The starting design is a nanobody modelled against a type II toxin-antitoxin system RelE/ParE family toxin from Flavobacterium, with all three CDR loops resting on a surface made mainly of strands and loops.

Target sequence: MARRLIWSVESRNSRKNIFDYWNNRNKSKVYSRKQNLLFNTNLKIVVQLPELGKPTFRKDSKFIIISHFEIIYKITPDEIVVLDIWDTRQKPQDFPIK

Starting design: QVQLQESGGGLVQAGGSLRLSCAASGRSISLFVMGWFRQAPGKEREFVTAIGPEGDSPNYADSVKGRFTISRDNAKNTAYLQMNSLKPEDTAVYYCAGGFSIETRSPSDYRYWGQGTQVTVSS

The predicted pose of the binder on its target:
């Protein structure tokens, strides 16, 4: 039985801010919709094989790289919890500071 | 997505002290390993020190052990490097870096980098 995929409050905010940034820069939602699909596809793989992620200092957590995004997630017996997403191509001044 | 900005560099006499800060903006660094690297002219960027996300497991290059102390204040979204007993050999541009990797000693372990701050130690 596969673990349930959960997005933390922080990771949902990060995803929204990433999409807002790229939608505004591109004047289109096409890129963000494509990236969201890529996130969902790769996170389904993580649910099945969570130990394929790269190790972190947190023993209960791993991270993966998808395109120019890094996603850190926590592994529990019943859940994969996405803790945050980092976009390696944004400048902070192009993005609301939170 | 995160911007790292070093400050606190400058000119100091040998034997003196400096405290570098690495202020992060845009995102919290509470999940990051934070590291410091330095690069002297004509040399490769070399590891100085790193610290885990909870202020845990600090480790140091042999050349700075006992003289330098890394710390962080996640509430202020800032990492610090206290440098004591400075030597002319410590002259370099100092960079802070952030990443998720458990490995901490290579530049390739980090995704996010500051612009650097110059530290110059005179005789």
């Amino acid at each position: 039985m596969a673990r349930r995929l959960i997005w933390s409050v922080e990771s949902r905010n990060s995803r929204k801010n990433i999409f807002d940034y790229w939608n505004n820069r591109n004047k289109s939602k096409v890129y963000s919709r494509k990236q969201n699909l890529l996130f969902n596809t790769n996170l389904k793989i993580v649910v099945q094989l969570p130990e394929l992620g790269k190790p972190t200092f947190r023993k209960d957590s791993k991270f993966i790289i998808i395109s120019h995004f890094e996603i850190i997630y926590k592994i529990t017996p019943d859940e994969i919890v996405v803790l945050d997403i980092w976009d390696t191509r944004q400048k902070p001044q192009d993005f609301p500071i939170k | 997505q995160v911007q790292l900005q070093e400050s606190g560099g400058g000119l100091v006499q040998a034997g003196g002290s400096l405290r570098l800060s690495c202020a992060a903006s845009g995102r919290s660094i509470s999940l990051f390993v934070m590291g410091w690297f330095r690069q002297a002219p004509g040399k490769e960027r070399e590891f100085v020190t790193a610290i885990g996300p909870e202020g845990d497991s600090p480790n140091y290059a042999d050349s700075v052990k006992g003289r330098f102390t890394i710390s962080r204040d996640n509430a202020k979204n800032t990492a610090y490097l206290q440098m004591n007993s400075l030597k002319p050999e410590d002259t370099a541009v100092y960079y802070c870096a952030g990443g998720f990797s458990i490995e901490t000693r290579s530049p390739s372990d980090y995704r996010y980098w500051g612009q650097g701050t110059q530290v110059t130690v005179s005789s």

Residues are numbered sequentially along each chain, not by an antibody scheme. Binder R27, F32, F100 and Y112 gather around target W86, while binder V33, P53, S57 and T104 surround target F57. Binder R27 and R111 form salt bridges with target D84 and E70, respectively. All structures and binding outcomes here are computed, and none has been measured. Each trial mutates the best design so far, called the incumbent.

Trial 1 changes G to L at position 52 and Y to V at position 112. Binder G52 grazes target F57, and Y112 lies against target W86 and T88. In this model, the pair appears to leave the binder far worse at binding. No reliable pose emerges, so crowding at position 52 and the loss of aromatic packing at 112 are only possible causes.

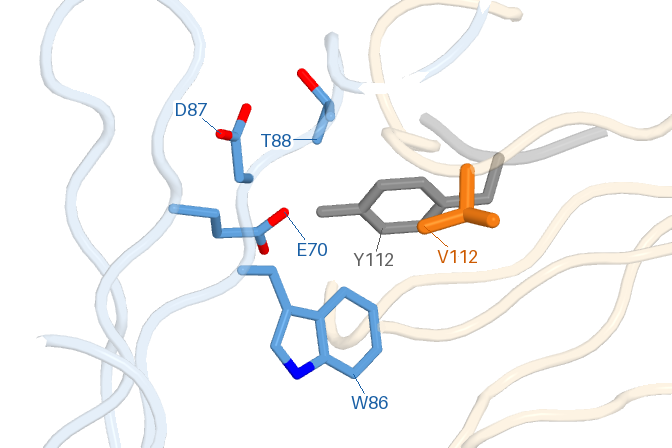
Y to V at position 112, with the old side chain gray, the new one orange and target E70, W86, D87 and T88 blue. Only one of the repeated predictions is pictured each time, with dashes for its possible hydrogen bonds; the description keeps to bonds found in a majority of the models.

Trial 2 changes P to V at position 53 and R to V at position 111. The proline touches target F57, and the arginine target E70 and T88. Predicted binding seems to suffer badly. The variant cannot be placed with confidence, leaving no contacts to interpret, and the starting design stays.

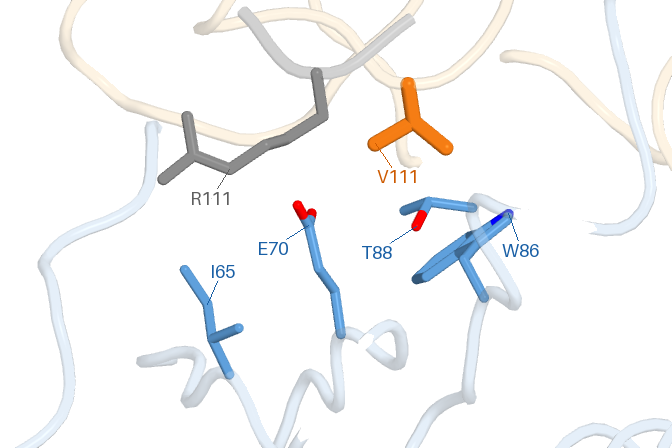
R to V at position 111, with target I65, E70, W86 and T88.

Trial 3 changes F to W at position 32 and F to L at position 100. Both phenylalanines touch target W86, and binder F100 also meets target F63, E70 and I72. When evaluated, the pair greatly helps predicted binding, and the variant becomes the incumbent. Both new residues keep those partners, and binder L31 now reaches target W86. Leucine may fit this largely hydrophobic patch better than a rigid ring, although neither mutation is tested alone.

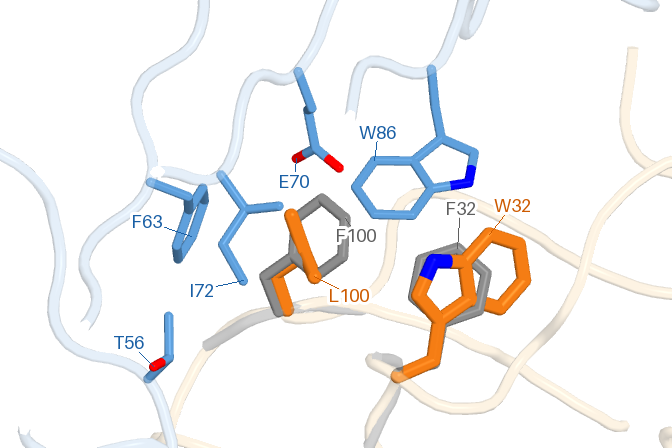
F to L at position 100 and F to W at position 32, with target T56, F63, E70, I72 and W86.

Trial 4 changes R to L at position 27 and S to N at position 57. The arginine pairs with target D84, hydrogen-bonds to target S14 and the I85 backbone, and rests on W86; the serine touches target F57. Set against the incumbent, the variant is inferior in predicted binding. The asparagine keeps its contact, but the leucine retains only target W86, and binder R111 leaves target T88. Losing the polar network at position 27 is the likely cost.

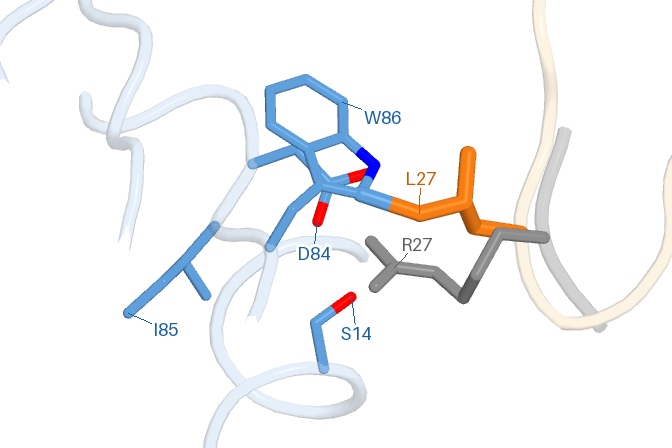
R to L at position 27, with target S14, D84, I85 and W86.

Trial 5 changes W back to F at position 32 and I to A at position 102. The tryptophan contacts target W86, and the isoleucine target P55, T56 and F57. In this binder, the mutations boost predicted binding, and both are carried forward. These contacts persist, binder A102 adds a backbone-to-backbone hydrogen bond with target P55, and binder Q1 touches target D87. CDR3 may sit more favorably against the target loop. The reversion also shows that tryptophan at 32 is dispensable.

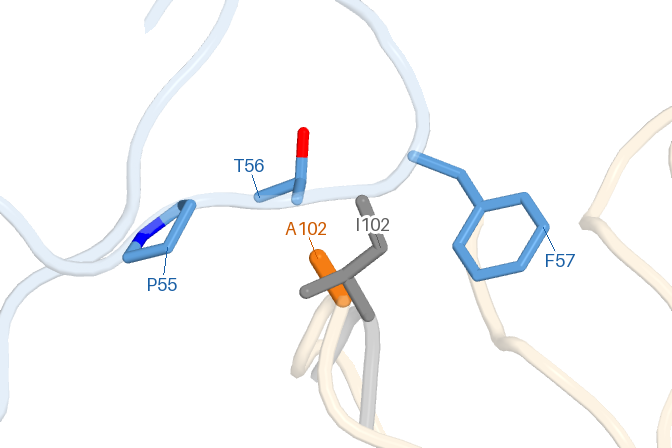
I to A at position 102, with target P55, T56 and F57.

Trial 6 changes G to D at position 26 and R to M at position 111. The glycine has no stable contact, while the arginine pairs with target E70 and touches T88. With these mutations, the modelled interaction is reinforced, giving a new incumbent. Binder D26 also lacks a stable contact, but M111 lies against target E70, W86 and T88. Binder Y112 gains a hydrogen bond to the target D87 backbone, and binder L100 leaves target E70. Added packing around target W86 plausibly outweighs the lost salt bridge, though the aspartate may contribute.

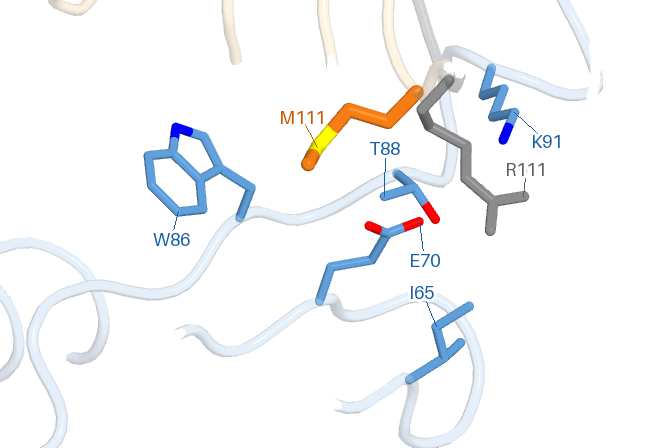
R to M at position 111, with target I65, E70, W86, T88 and K91.

Trial 7 changes S to E at position 101, which touches target F63, and S to G at position 108, which has no regular partner. The model suggests that the pair leaves the binder worse at binding. Salt bridges form from binder E101 to target K54 and from binder E54 to target R58, but binder A102 loses target F57. These charge pairs may not repay lost packing or a more flexible CDR3.

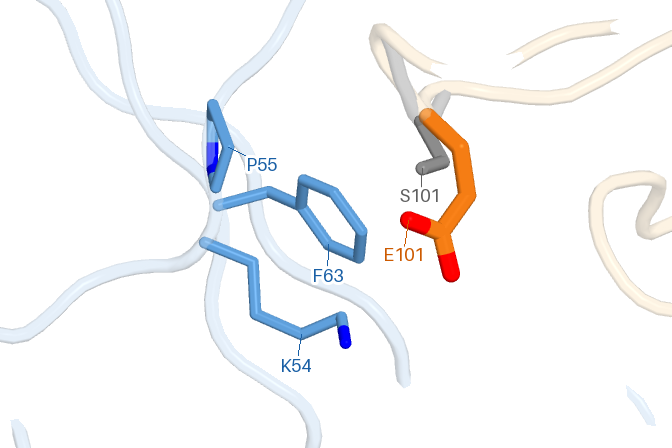
S to E at position 101, with target K54, P55 and F63.

Trial 8 changes L to V at position 31 and L to G at position 100. Both leucines contact target W86, and the latter also target F63 and I72. The pair seems to hurt predicted binding severely, and no dependable pose results. Glycine presumably leaves the central hydrophobic patch uncovered, although the valine's share is unknown.

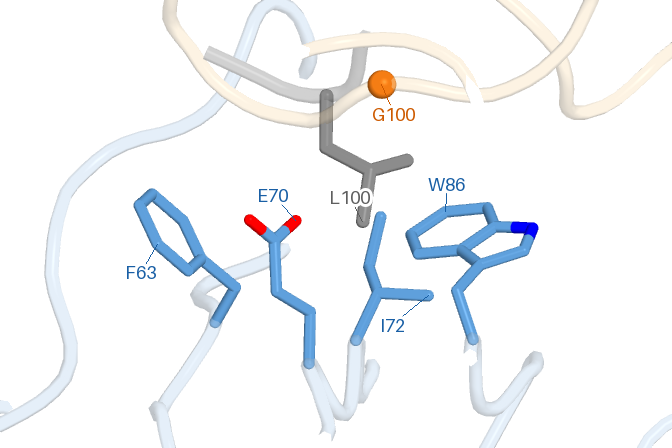
L to G at position 100, with target F63, E70, I72 and W86.

Trial 9 changes V to L at position 33 and P to E at position 53, both of which rest on target F57. On evaluation, the mutations hurt predicted binding. The leucine keeps that contact and the glutamate forms a salt bridge with target R58, but binder A102 and T104 both lose target F57. Looser packing around that ring is a likely reason.

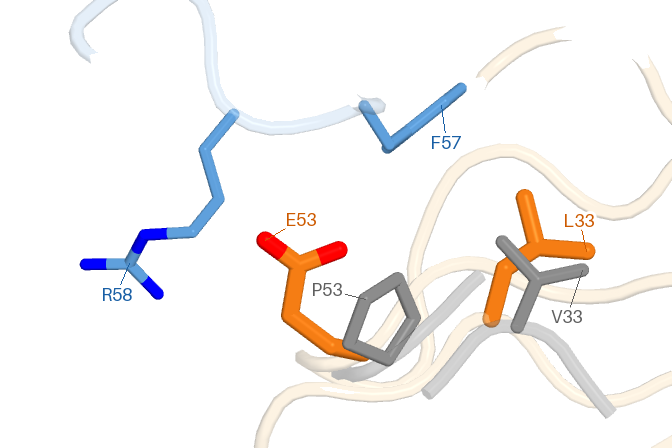
P to E at position 53 and V to L at position 33, with target F57 and R58.

Trial 10 changes D to N at position 56 and L to P at position 100. The aspartate brushes target F57, and the leucine covers target F63, I72 and W86. Compared with the incumbent, computed binding is far inferior. The asparagine behaves like its predecessor, whereas proline retains only target F63, suggesting that lost packing at 100 is the main cost.

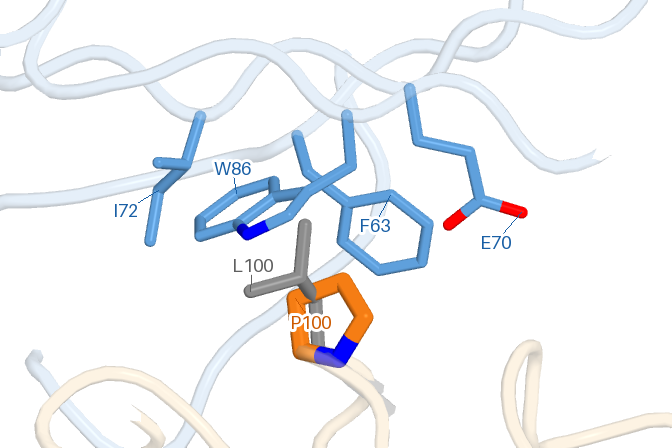
L to P at position 100, with target F63, E70, I72 and W86.

Trial 11 changes F to P at position 32 and P to G at position 53, which touch target W86 and F57, respectively. In this binder, the pair sharply reduces predicted binding. The pose is uncertain, but both mutations alter backbone freedom and could reshape their loops.

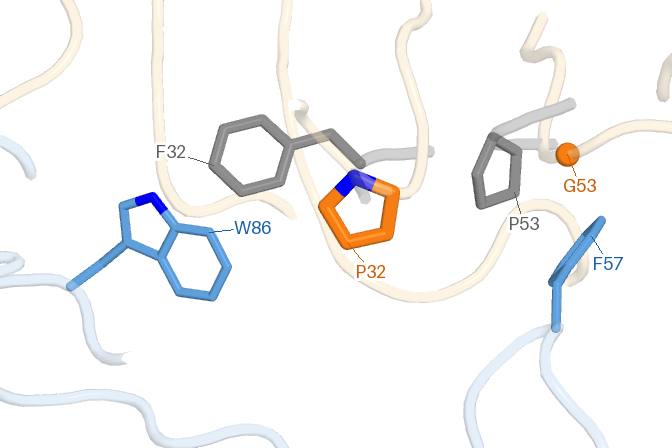
F to P at position 32 and P to G at position 53, laid onto the incumbent's pose, with target F57 and W86.

Trial 12 changes R to Y at position 27 and L to I at position 31. Both old residues touch target W86, and the arginine also bonds with target S14, D84 and I85. The modelled interaction is strongly undermined. Tyrosine keeps target W86 and hydrogen-bonds to D84, isoleucine adds target I72, and binder Q1 loses target I18 and D87. A hydroxyl probably cannot replace arginine's charge and multiple donors.

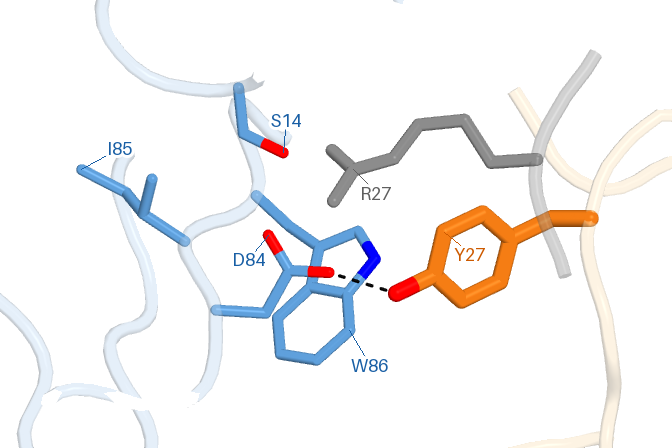
R to Y at position 27, with target S14, D84, I85 and W86.

Trial 13 changes S to L at position 101 and M back to R at position 111. The serine touches target F63, and the methionine target E70, W86 and T88. In this model, the variant appears far worse at binding. Leucine adds target K54, and arginine restores the salt bridge to target E70 but misses W86. Despite gains elsewhere, binder Y112 loses its bond to target D87 and binder A102 leaves target F57, losses that may matter more.

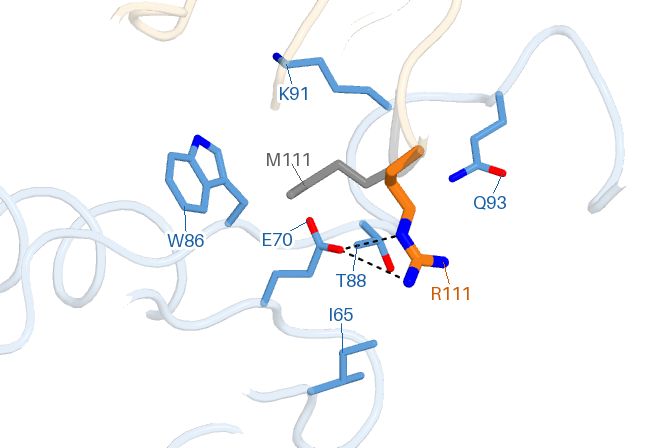
M to R at position 111, with target I65, E70, W86, T88, K91 and Q93.

Trial 14 changes R to Y at position 27 and P to S at position 53. The arginine engages target S14, D84, I85 and W86, and the proline target F57. These mutations seem to do great harm to predicted binding. Without a trustworthy pose, contacts offer no explanation, though the result agrees with the earlier replacements of binder R27.

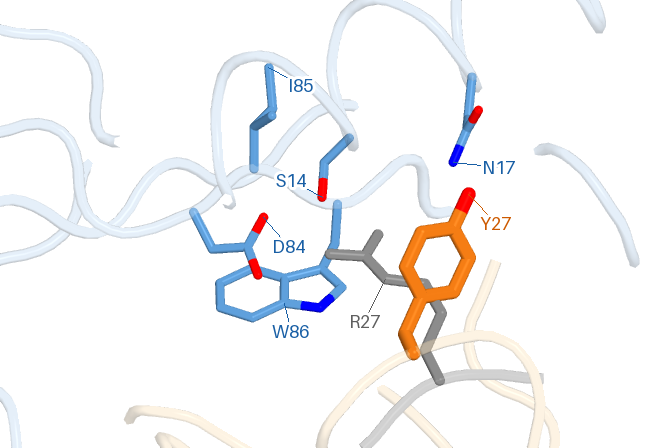
R to Y at position 27, with target S14, N17, D84, I85 and W86.

Trial 15 changes S to P at position 101, beside target F63, and M to R at position 111, against target E70, W86 and T88. Evaluation shows a large loss of predicted binding. Proline trades target F63 for a backbone hydrogen bond with target F57, and arginine again pairs with target E70. Neither binder R111 nor Y112 now touches target W86, which may explain the decline.

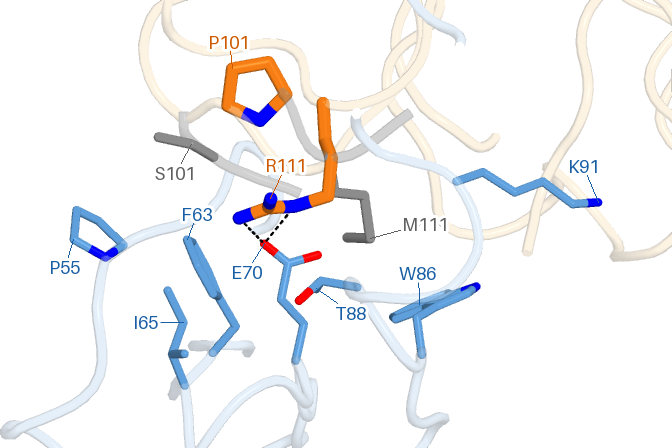
M to R at position 111 and S to P at position 101, with target P55, F63, E70, W86 and T88.

Trial 16 changes L to Y at both positions 31 and 100. Each leucine touches target W86, and the latter also target F63 and I72. Against the incumbent, predicted binding proves far inferior. The pose shifts, with binder Y31 hydrogen-bonding to target K74 and binder Y100 to target D84 and the F57 backbone. Both leave target W86, and binder R27 loses its bond to target I85. The rings may be too bulky together for the previous arrangement.

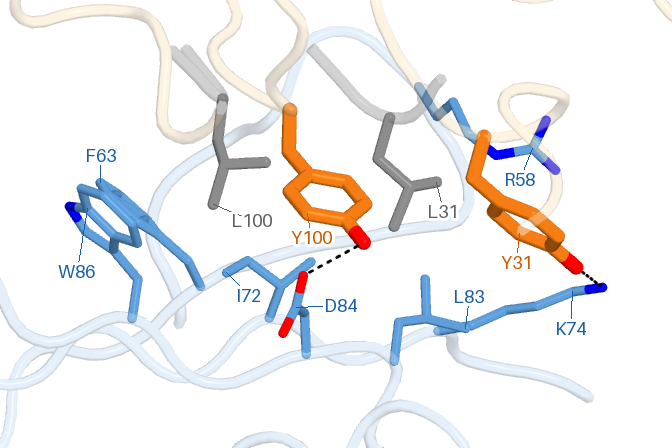
L to Y at positions 100 and 31, with target R58, F63, I72, K74, L83, D84 and W86.

Trial 17 changes P to F at position 53 and Y to E at position 112. The proline meets target F57, and the tyrosine target W86 and the D87 backbone. Here the pair greatly reduces predicted binding. Phenylalanine reaches target F57 and R58, but glutamate finds no lasting partner. An acid is probably a poor substitute for a ring beside target W86 and the acidic D87.

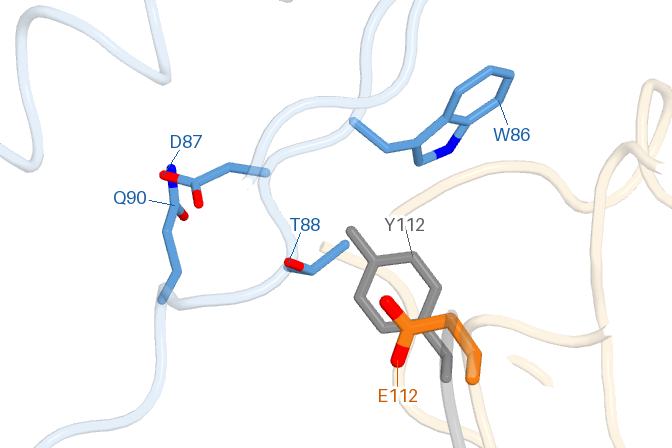
Y to E at position 112, with target W86, D87, T88 and Q90.

Trial 18 changes F to Y at position 32, which touches target W86, and Y to N at position 110, which has no persistent target contact. The computed interaction is badly undermined. The new tyrosine hydrogen-bonds to target W86 and the asparagine touches target E70, while binder M111 loses both of those partners. Binder Y110 may support CDR3's shape, although the added hydroxyl at 32 could also be responsible.

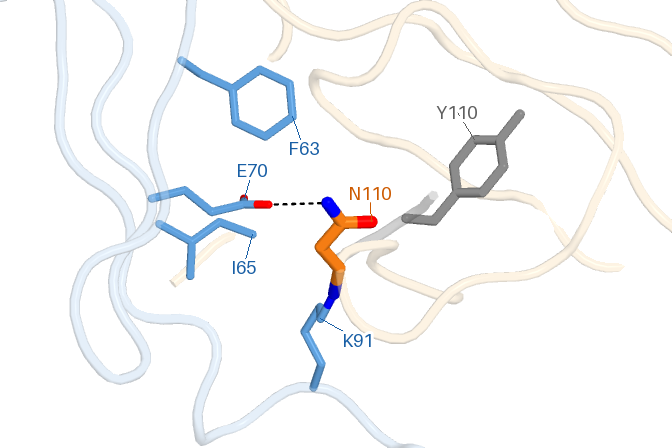
Y to N at position 110, with target F63, I65, E70 and K91.

Trial 19 changes A to W at position 102 and Y to N at position 112. The alanine lies along target P55, T56 and F57, and the tyrosine engages target W86 and D87. The modelled binder appears far worse at binding. Tryptophan preserves alanine's contacts, including the backbone hydrogen bond, whereas asparagine holds none of tyrosine's, making position 112 the likelier cause.

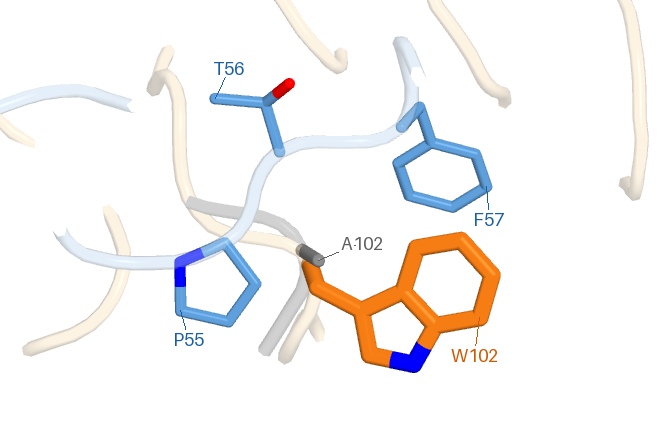
A to W at position 102, with target P55, T56 and F57.

The best design is the incumbent from trial 6, which has a confidently modelled interface and far better predicted binding than the start. It carries G to D at position 26, F to L at position 100, I to A at position 102 and R to M at position 111.

Final design: QVQLQESGGGLVQAGGSLRLSCAASDRSISLFVMGWFRQAPGKEREFVTAIGPEGDSPNYADSVKGRFTISRDNAKNTAYLQMNSLKPEDTAVYYCAGGLSAETRSPSDYMYWGQGTQVTVSS

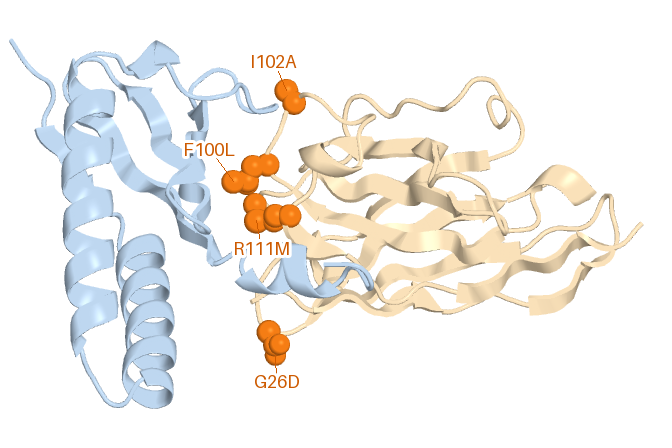
The final complex, with the target pale blue, the binder pale orange and side chains that differ from the start as orange spheres.

The predictions favor a binder that encloses target W86 with hydrophobic side chains while holding target F57, although paired mutations make each preference an inference. On the binder, leucine at 100 spans target F63, I72 and W86, supported by L31, F32, methionine at 111 and tyrosine at 112. Position 27 favors arginine, whose charge and donors serve target S14, D84 and I85 together. Around target F57, the preferred binder residues are compact: V33, P53, S57, T104 and A102, whose backbone bonds to target P55. The predictions disfavor replacing binder R27, P53 or Y112, placing glycine, proline or tyrosine at 100, and gaining salt bridges at the expense of packing on target W86 or F57.